The target was a ubiquitin Mut7-C domain-containing protein from a marine sediment metagenome.

Target sequence: MKIKVHLFGKLKELFQEEKSGDSYCIVINAKHQDTIQDVIKKIGISPKEISHAFLNHQYSSLDRKAKDKARLALFGRDMALIYGQYFPKIKD

Starting nanobody (both chains are numbered sequentially): QVQLVESGGGLVQAGGSLRLSCAASGFTYRPLIMAWYRQAPGKEREWVAAIYIVGRRPKYADSVKGRFTISRDNAKNTVYLQMNSLKPEDTAVYYCYVLLTDEYWGQGTQVTVSA

The predicted pose of the binder on its target:
């Protein structure tokens, strides 16, 4: 299954020479049982580097299962916000 | 067909050095990531180092920072791991990893560090 991964803040600098733009998008294949944590490991990002993750625009824990053709937004620690206070974190 | 061919493993005394190579072929565009993982006996496979398509900001596991250096030759689609100041704890099978849209793994090369 294909997943579109949008990288924000310092995370996008791993893949991009230019500083312009709000995010950087990559497309990767994941297995049916893969979680968000499994996806971030594929792209060489430690869970410690992630402040917030959104799956299809829903604030999500890293143990949530990925979905086919999903949008995964990943925010680095440089973008730590108070999202957890205002958004329920969806778990599997 | 994507192929990864690893070389450079072997037996070395503690404090010594080895240079691993992984030649990647069978694709038409540059990998997003080239990386090294390792697996010691009875342990899970662990990430060691990664270099991204831009090549500016290699990343290292804390246990190898300052001792290991990852580099990439885009003309040859080859990733290297220079391992210095080797310790017995570095003994493992080292695996090459390449991410295009899919993940690809090499067969592994044994590194053994004796006291």
């Amino acid at each position: 299954m294909k997943i579109k991964v949008h990288l924000f803040g310092k995370l996008k600098e791993l893949f991009q020479e230019e500083k312009s733009g709000d995010s950087y998008c990559i497309v990767i294949n994941a297995k049916h049982q893969d979680t968000i944590q499994d996806v971030i490991k594929k792209i060489g990002i430690s869970p410690k580097e992630i402040s917030h993750a959104f799956l299809n625009h829903q604030y999500s824990s890293l143990d949530r299962k990925a979905k086919d053709k999903a949008r995964l937004a990943l925010f680095g620690r440089d973008m730590a916000l108070i999202y957890g206070q205002y958004f329920p974190k969806i778990k599997d | 067909q994507v192929q990864l061919v690893e070389s450079g493993g072997g037996l070395v005394q503690a404090g010594g050095s080895l240079r691993l190579s992984c030649a990647a072929s069978g694709f038409t565009y540059r990998p997003l990531i080239m990386a090294w993982y390792r697996q010691a006996p009875g342990k899970e496979r662990e990430w060691v180092a990664a270099i991204y398509i831009v090549g500016r900001r290699p990343k290292y596991a804390d246990s190898v920072k300052g001792r290991f250096t990852i580099s990439r030759d885009n003309a040859k689609n080859t990733v290297y791991l220079q391992m210095n100041s080797l310790k017995p704890e570095d003994t493992a099978v080292y695996y090459c990893y390449v991410l295009l849209t899919d993940e690809y793994w090499g067969q592994g090369t044994q590194v053994t560090v004796s006291a």

All structures and binding effects described here were computed, and none is an experimental finding.

Once the swap V54R was made in the binder's CDR2, the predicted interaction with the target was strengthened. Valine had rested against target F15, Q16 and E17. R54 instead formed a backbone-to-backbone hydrogen bond with E17, and binder R56 also bonded to the E17 backbone. Since R54 formed no salt bridge, the gain may have come from a better-seated loop. This mutant became the parent.

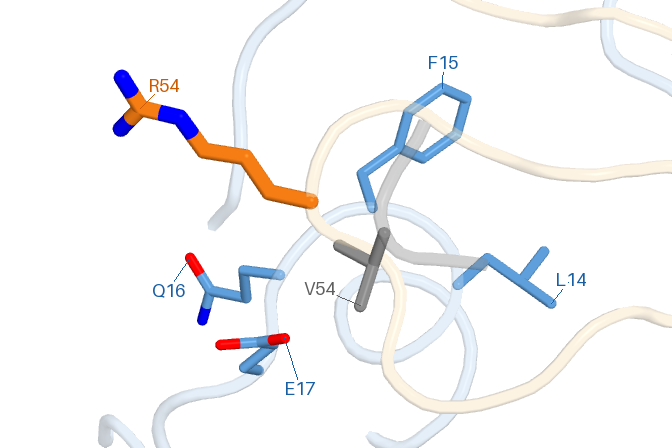
V54R near target L14, F15, Q16 and E17, with the old side chain in gray, the new one in orange and the target's residues in blue. Each close-up shows one of several predicted models, with close polar atoms joined by dashes; the description keeps to bonds found in a majority of the models.

According to the model, Y97F in CDR3 likely diminished binding. The tyrosine had hydrogen-bonded to the backbone of target K42, which phenylalanine, lacking the hydroxyl, scarcely reached. Binder L99 and E103 also lost their packing against target I43 and K42, respectively, suggesting that the hydroxyl helped hold CDR3 against this helix. Y97 was retained.

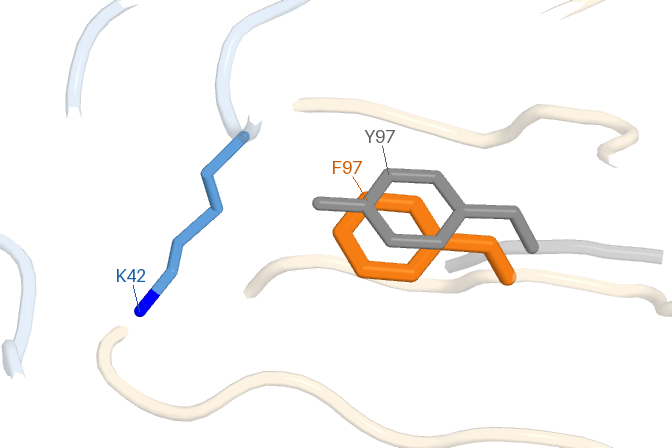
Y97F beside target K42.

Once L99I was introduced in CDR3, the modelled interaction weakened sharply. Leucine had nestled against target I28 and I43, but the mutant could not be placed on the target with confidence. Isoleucine is just as hydrophobic but branches closer to the backbone, so shape probably mattered here. The swap was discarded.

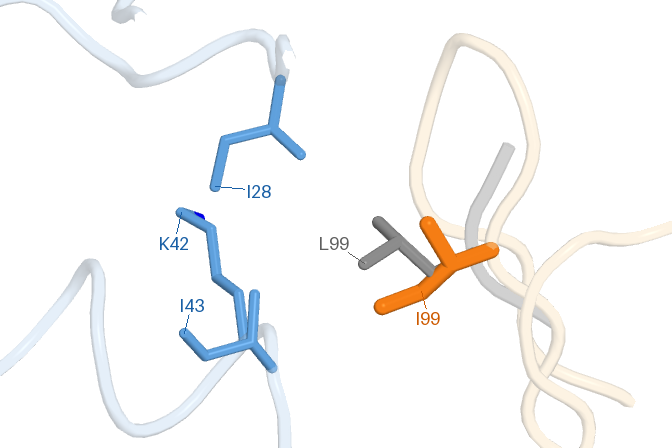
L99I, laid onto the parent's pose, with target I28, K42 and I43.

In terms of predicted binding, L99S was a large step backward from the parent. Again, no reliable complex emerged. Small, polar serine presumably could not cover target I28 and I43 as leucine had, and the parent kept L99.

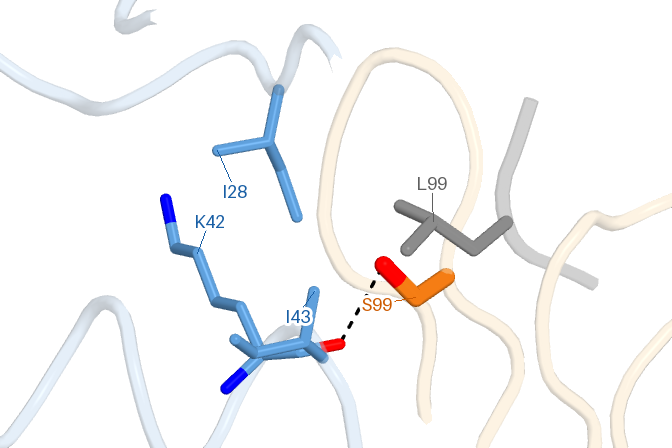
L99S with target I28, K42 and I43.

The binder with R56L in CDR2 was expected to bind about as avidly as the parent. Leucine gave up arginine's hydrogen bond to the target E17 backbone but lay against Q16 and E17. Binder R57 gained a salt bridge to target E13 and binder K59 met target L14, while binder I33 left target F15 and binder R54 lost its backbone bond. These changes apparently balanced, and the parent was unchanged.

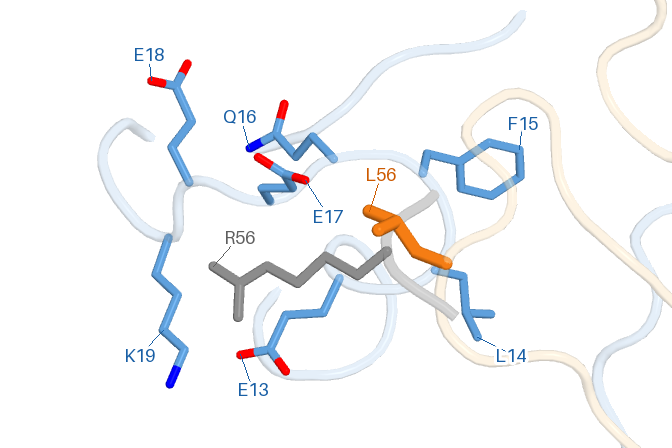
R56L beside the target stretch from E13 to K19.

With G55F made in CDR2, the computed interaction was undermined. Glycine had only grazed target E13, L14 and F15. The new ring leaned on target E17, but binder R54 and R56 both lost their hydrogen bonds to that residue's backbone. The bulky ring may have displaced the loop, and it was not kept.

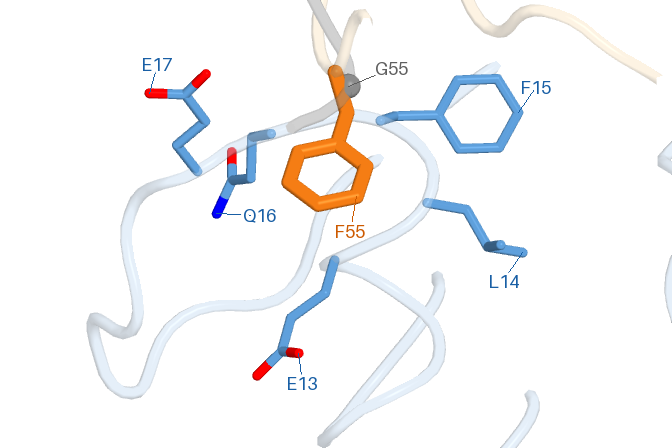
G55F near target E13 through E17.

From what the model said, Y52N and R54W together, both in CDR2, likely reduced binding severely. Y52 had packed against target L14 and F15 and hydrogen-bonded to the backbones of I43 and G44, while R54 had bonded to the target E17 backbone. The mutant had no dependable pose. Losing so well-connected a tyrosine was a plausible cause, but the swaps could not be separated, and both were dropped.

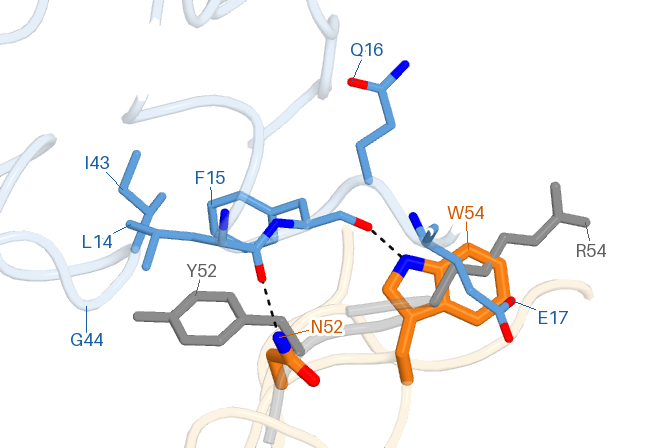
Y52N and R54W with target L14 through E17, I43 and G44.

Once I53E in CDR2 and E103S in CDR3 were introduced, the predicted interaction weakened. Isoleucine had made little contact, and E53 added a hydrogen bond to target Y24. Serine, however, lost the salt bridge and packing that E103 had made with target K42, and binder R54 lost its backbone bond. Either loss might have outweighed the new contacts. Neither swap was kept.

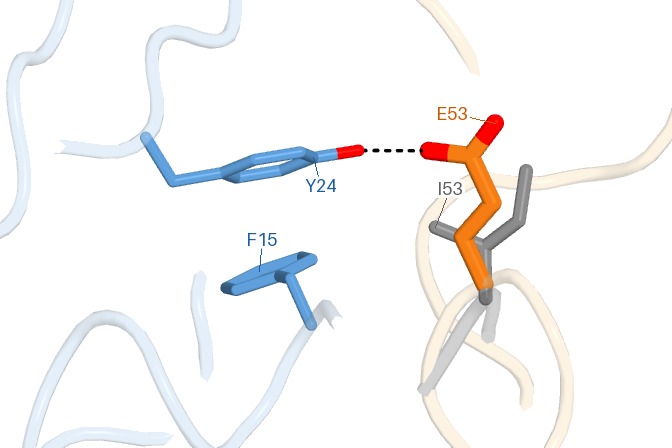
I53E beside target F15 and Y24.

For predicted binding, L32F in CDR1 combined with Y52N was a major step backward. Binder L32 had lain against target I26, and binder Y52 had bridged two target helices, but the model could not confidently position the mutant. Y52N was common to two such mutants, which cast suspicion on it and left the effect of L32F unknown. The parent stood.

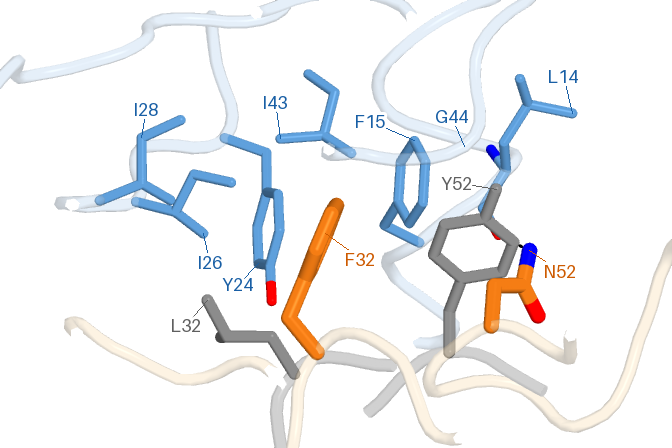
L32F and Y52N with target L14, F15, I26, I28, I43 and G44.

The binder with Y52W was predicted to bind less avidly than the parent. Tryptophan still covered target L14 and F15 and bonded to the I43 backbone, but it merely packed against G44, where tyrosine had made a hydrogen bond. Binder R54 and R56 also lost their bonds to the target E17 backbone. New salt bridges from binder R56 and R57 to target E17 and E13 evidently did not compensate, so Y52 stayed.

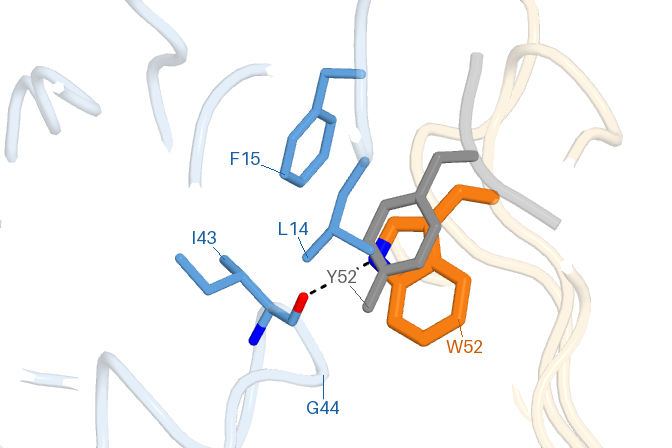
Y52W with target L14, F15, I43 and G44.

Once R56K and L99Q were made, the modelled interaction was badly undermined. No trustworthy pose remained to show what became of the parent's contacts, R56 with target E17 and L99 with target I28 and I43. Position 56 had tolerated leucine, whereas position 99 had tolerated neither earlier swap, so polar glutamine at a hydrophobic patch was the likelier cause. Both swaps were set aside.

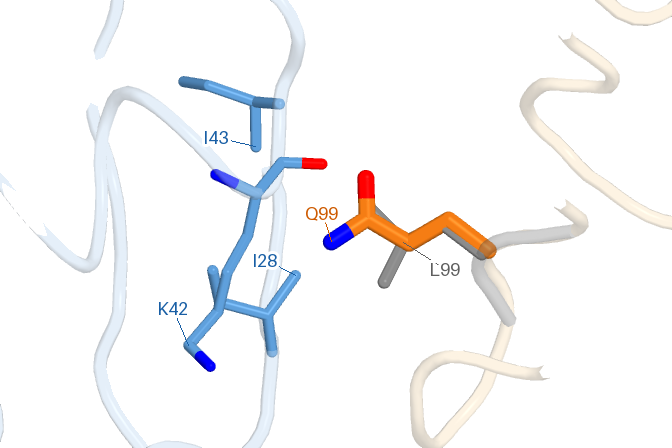
L99Q, laid onto the parent's pose, with target I28, K42 and I43.

By the model's account, L32Y in CDR1 likely enhanced binding. Leucine had packed only against target I26. Tyrosine kept that contact, extended to I28 and hydrogen-bonded to the V27 backbone, while smaller shifts occurred in CDR2 and CDR3. A ring with a polar tip seemed well suited to this strand, which offered both hydrophobic side chains and an accessible backbone. This mutant became the parent.

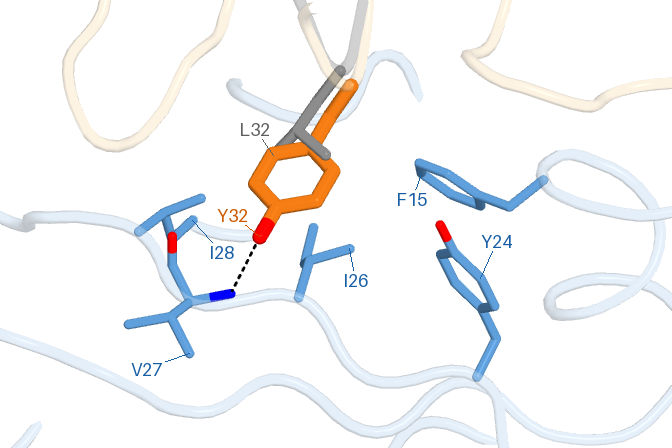
L32Y with target F15, Y24, I26, V27 and I28.

When Y52I was introduced, the computed interaction weakened greatly. The mutant yielded no credible complex. Isoleucine could not supply tyrosine's hydrogen bonds to target I43 and G44, and it probably fitted less well over L14 and F15. The swap was discarded.

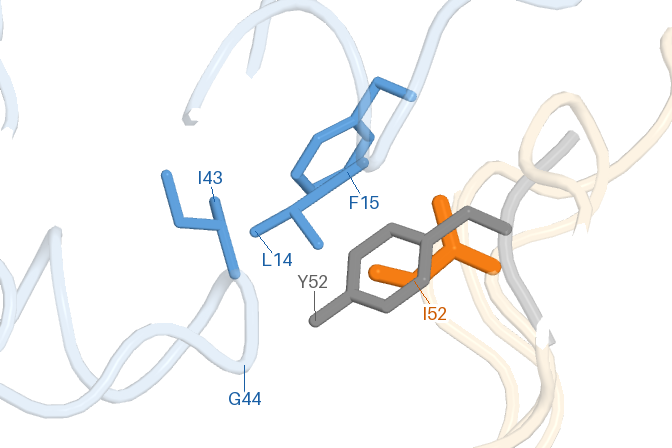
Y52I with target L14, F15, I43 and G44.

In terms of predicted binding, G55T with R56S was an improvement over the parent. Glycine had made a backbone bond to target F15; threonine bonded to the L14 backbone and packed along L14 through E17. Serine made no lasting contact, giving up arginine's salt bridge to target E17 but also removing a positive charge near target K19. Binder R57 gained a bond to the target E13 backbone, and binder Y32 reached target F15. Compact threonine may have fitted where phenylalanine had not, although neither swap could be credited alone. Both were carried forward.

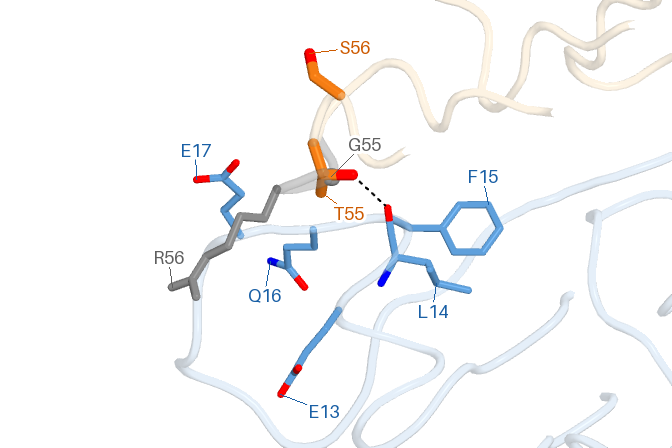
G55T and R56S beside target E13 through E17.

The binder with Y52M was expected to bind far less avidly than the parent. Methionine preserved the packing on target L14 and F15 but made neither hydrogen bond to I43 and G44. Binder Y32 also lost contact with target F15 and I28. Hydrophobic contact alone thus appeared insufficient at position 52, and tyrosine was retained.

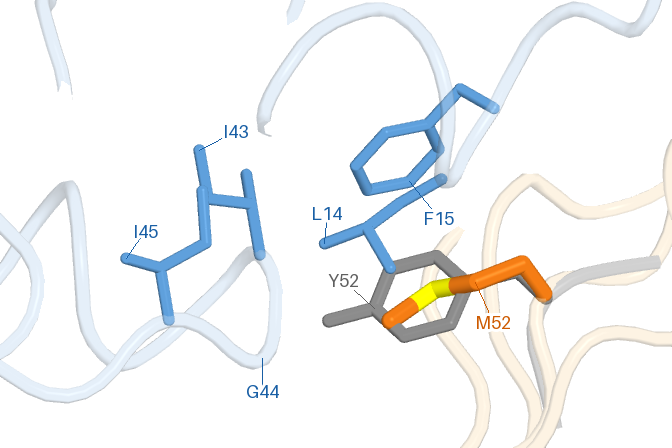
Y52M with target L14, F15, I43, G44 and I45.

With Y32W and Y52M made together, the predicted interaction was severely undermined. Tryptophan touched target F15, Y24 and I26 but lost tyrosine's contact with I28 and its bond to V27. M52 again lacked both hydrogen bonds. Because Y52M alone had been very damaging, this mutant showed only that W32 did not rescue it, and the parent stood.

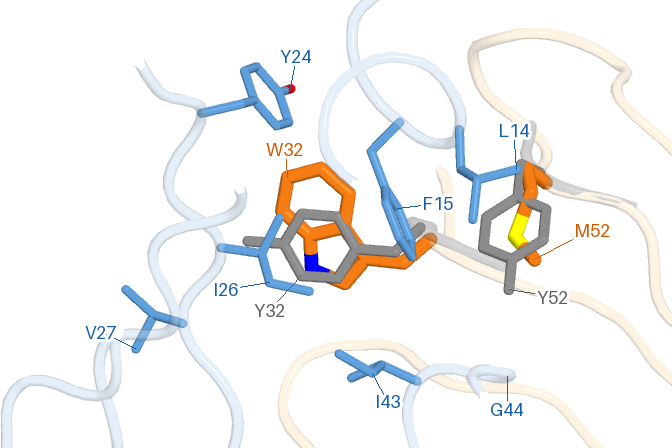
Y32W and Y52M with target L14, F15, Y24, I26, V27, I43 and G44.

According to the model, Y32F together with R57N in CDR2 likely diminished binding. Phenylalanine stayed on target F15 and I26 but lost I28 and, having no hydroxyl, the bond to V27. Asparagine kept the bond to the target E13 backbone but not the longer arginine's packing on E13 and L14. Either swap could have contributed, and neither was kept.

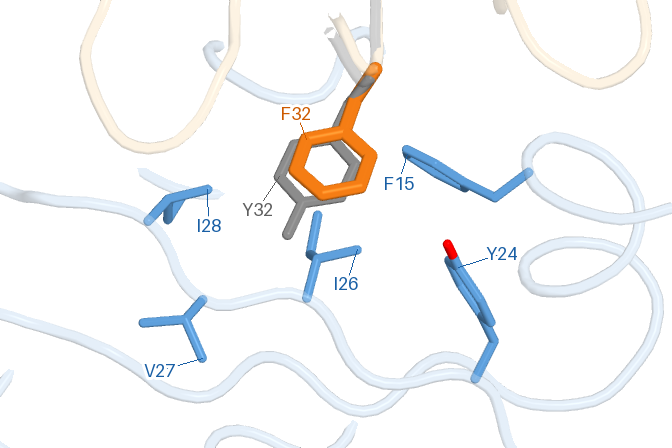
Y32F with target F15, Y24, I26, V27 and I28.

Once I33L in CDR1 and T101F in CDR3 were introduced, the modelled interaction strengthened. L33 kept isoleucine's contact with target I43 but not with F15. F101 preserved threonine's backbone bond to target N29 and its packing on I28 and N29, and also reached K2 and V27. Broader coverage of these strands was a plausible source of the gain, though the swaps were not tried separately. Both were kept.

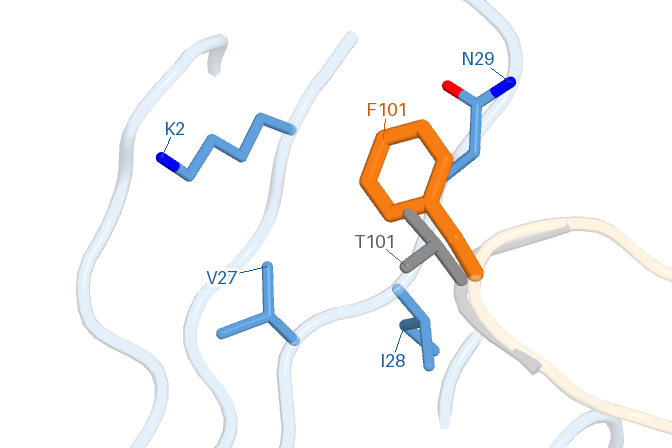
T101F with target K2, V27, I28 and N29.

This last mutant was the best design, carrying L32Y, I33L, V54R, G55T, R56S and T101F. It had a confidently modelled interface, in which binder R54 now hydrogen-bonded to target Y24, and was predicted to bind far better than the starting nanobody.

Final sequence: QVQLVESGGGLVQAGGSLRLSCAASGFTYRPYLMAWYRQAPGKEREWVAAIYIRTSRPKYADSVKGRFTISRDNAKNTVYLQMNSLKPEDTAVYYCYVLLFDEYWGQGTQVTVSA

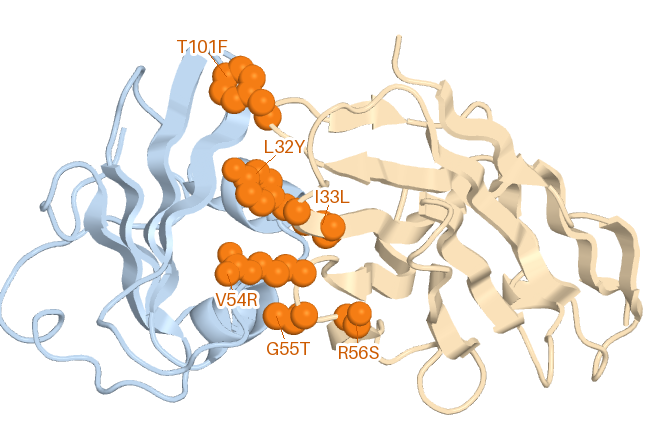
The final complex, with the target in pale blue, the binder in pale orange and the side chains that differ from the start as orange spheres.

Overall, the predictions favored a binder that covered the target's hydrophobic L14, F15, I26, I28 and I43 while hydrogen-bonding to the nearby backbone. Tyrosine served at three binder positions: Y52 bonded to target I43 and G44, Y32 to V27, and Y97 to K42. Binder position 99 called for leucine against target I28 and I43. The predictions also favored arginine at binder position 54 and, as parts of paired swaps, compact threonine at 55 and an aromatic ring at 101, while position 56 was permissive. Salt bridges from binder K59 and E103 to target E49 and K42 remained in the best design, although neither was tested alone. The changes to avoid were replacing Y52 or L99, even with similar residues, removing the hydroxyl of Y97 and probably that of Y32, and placing a bulky ring at position 55.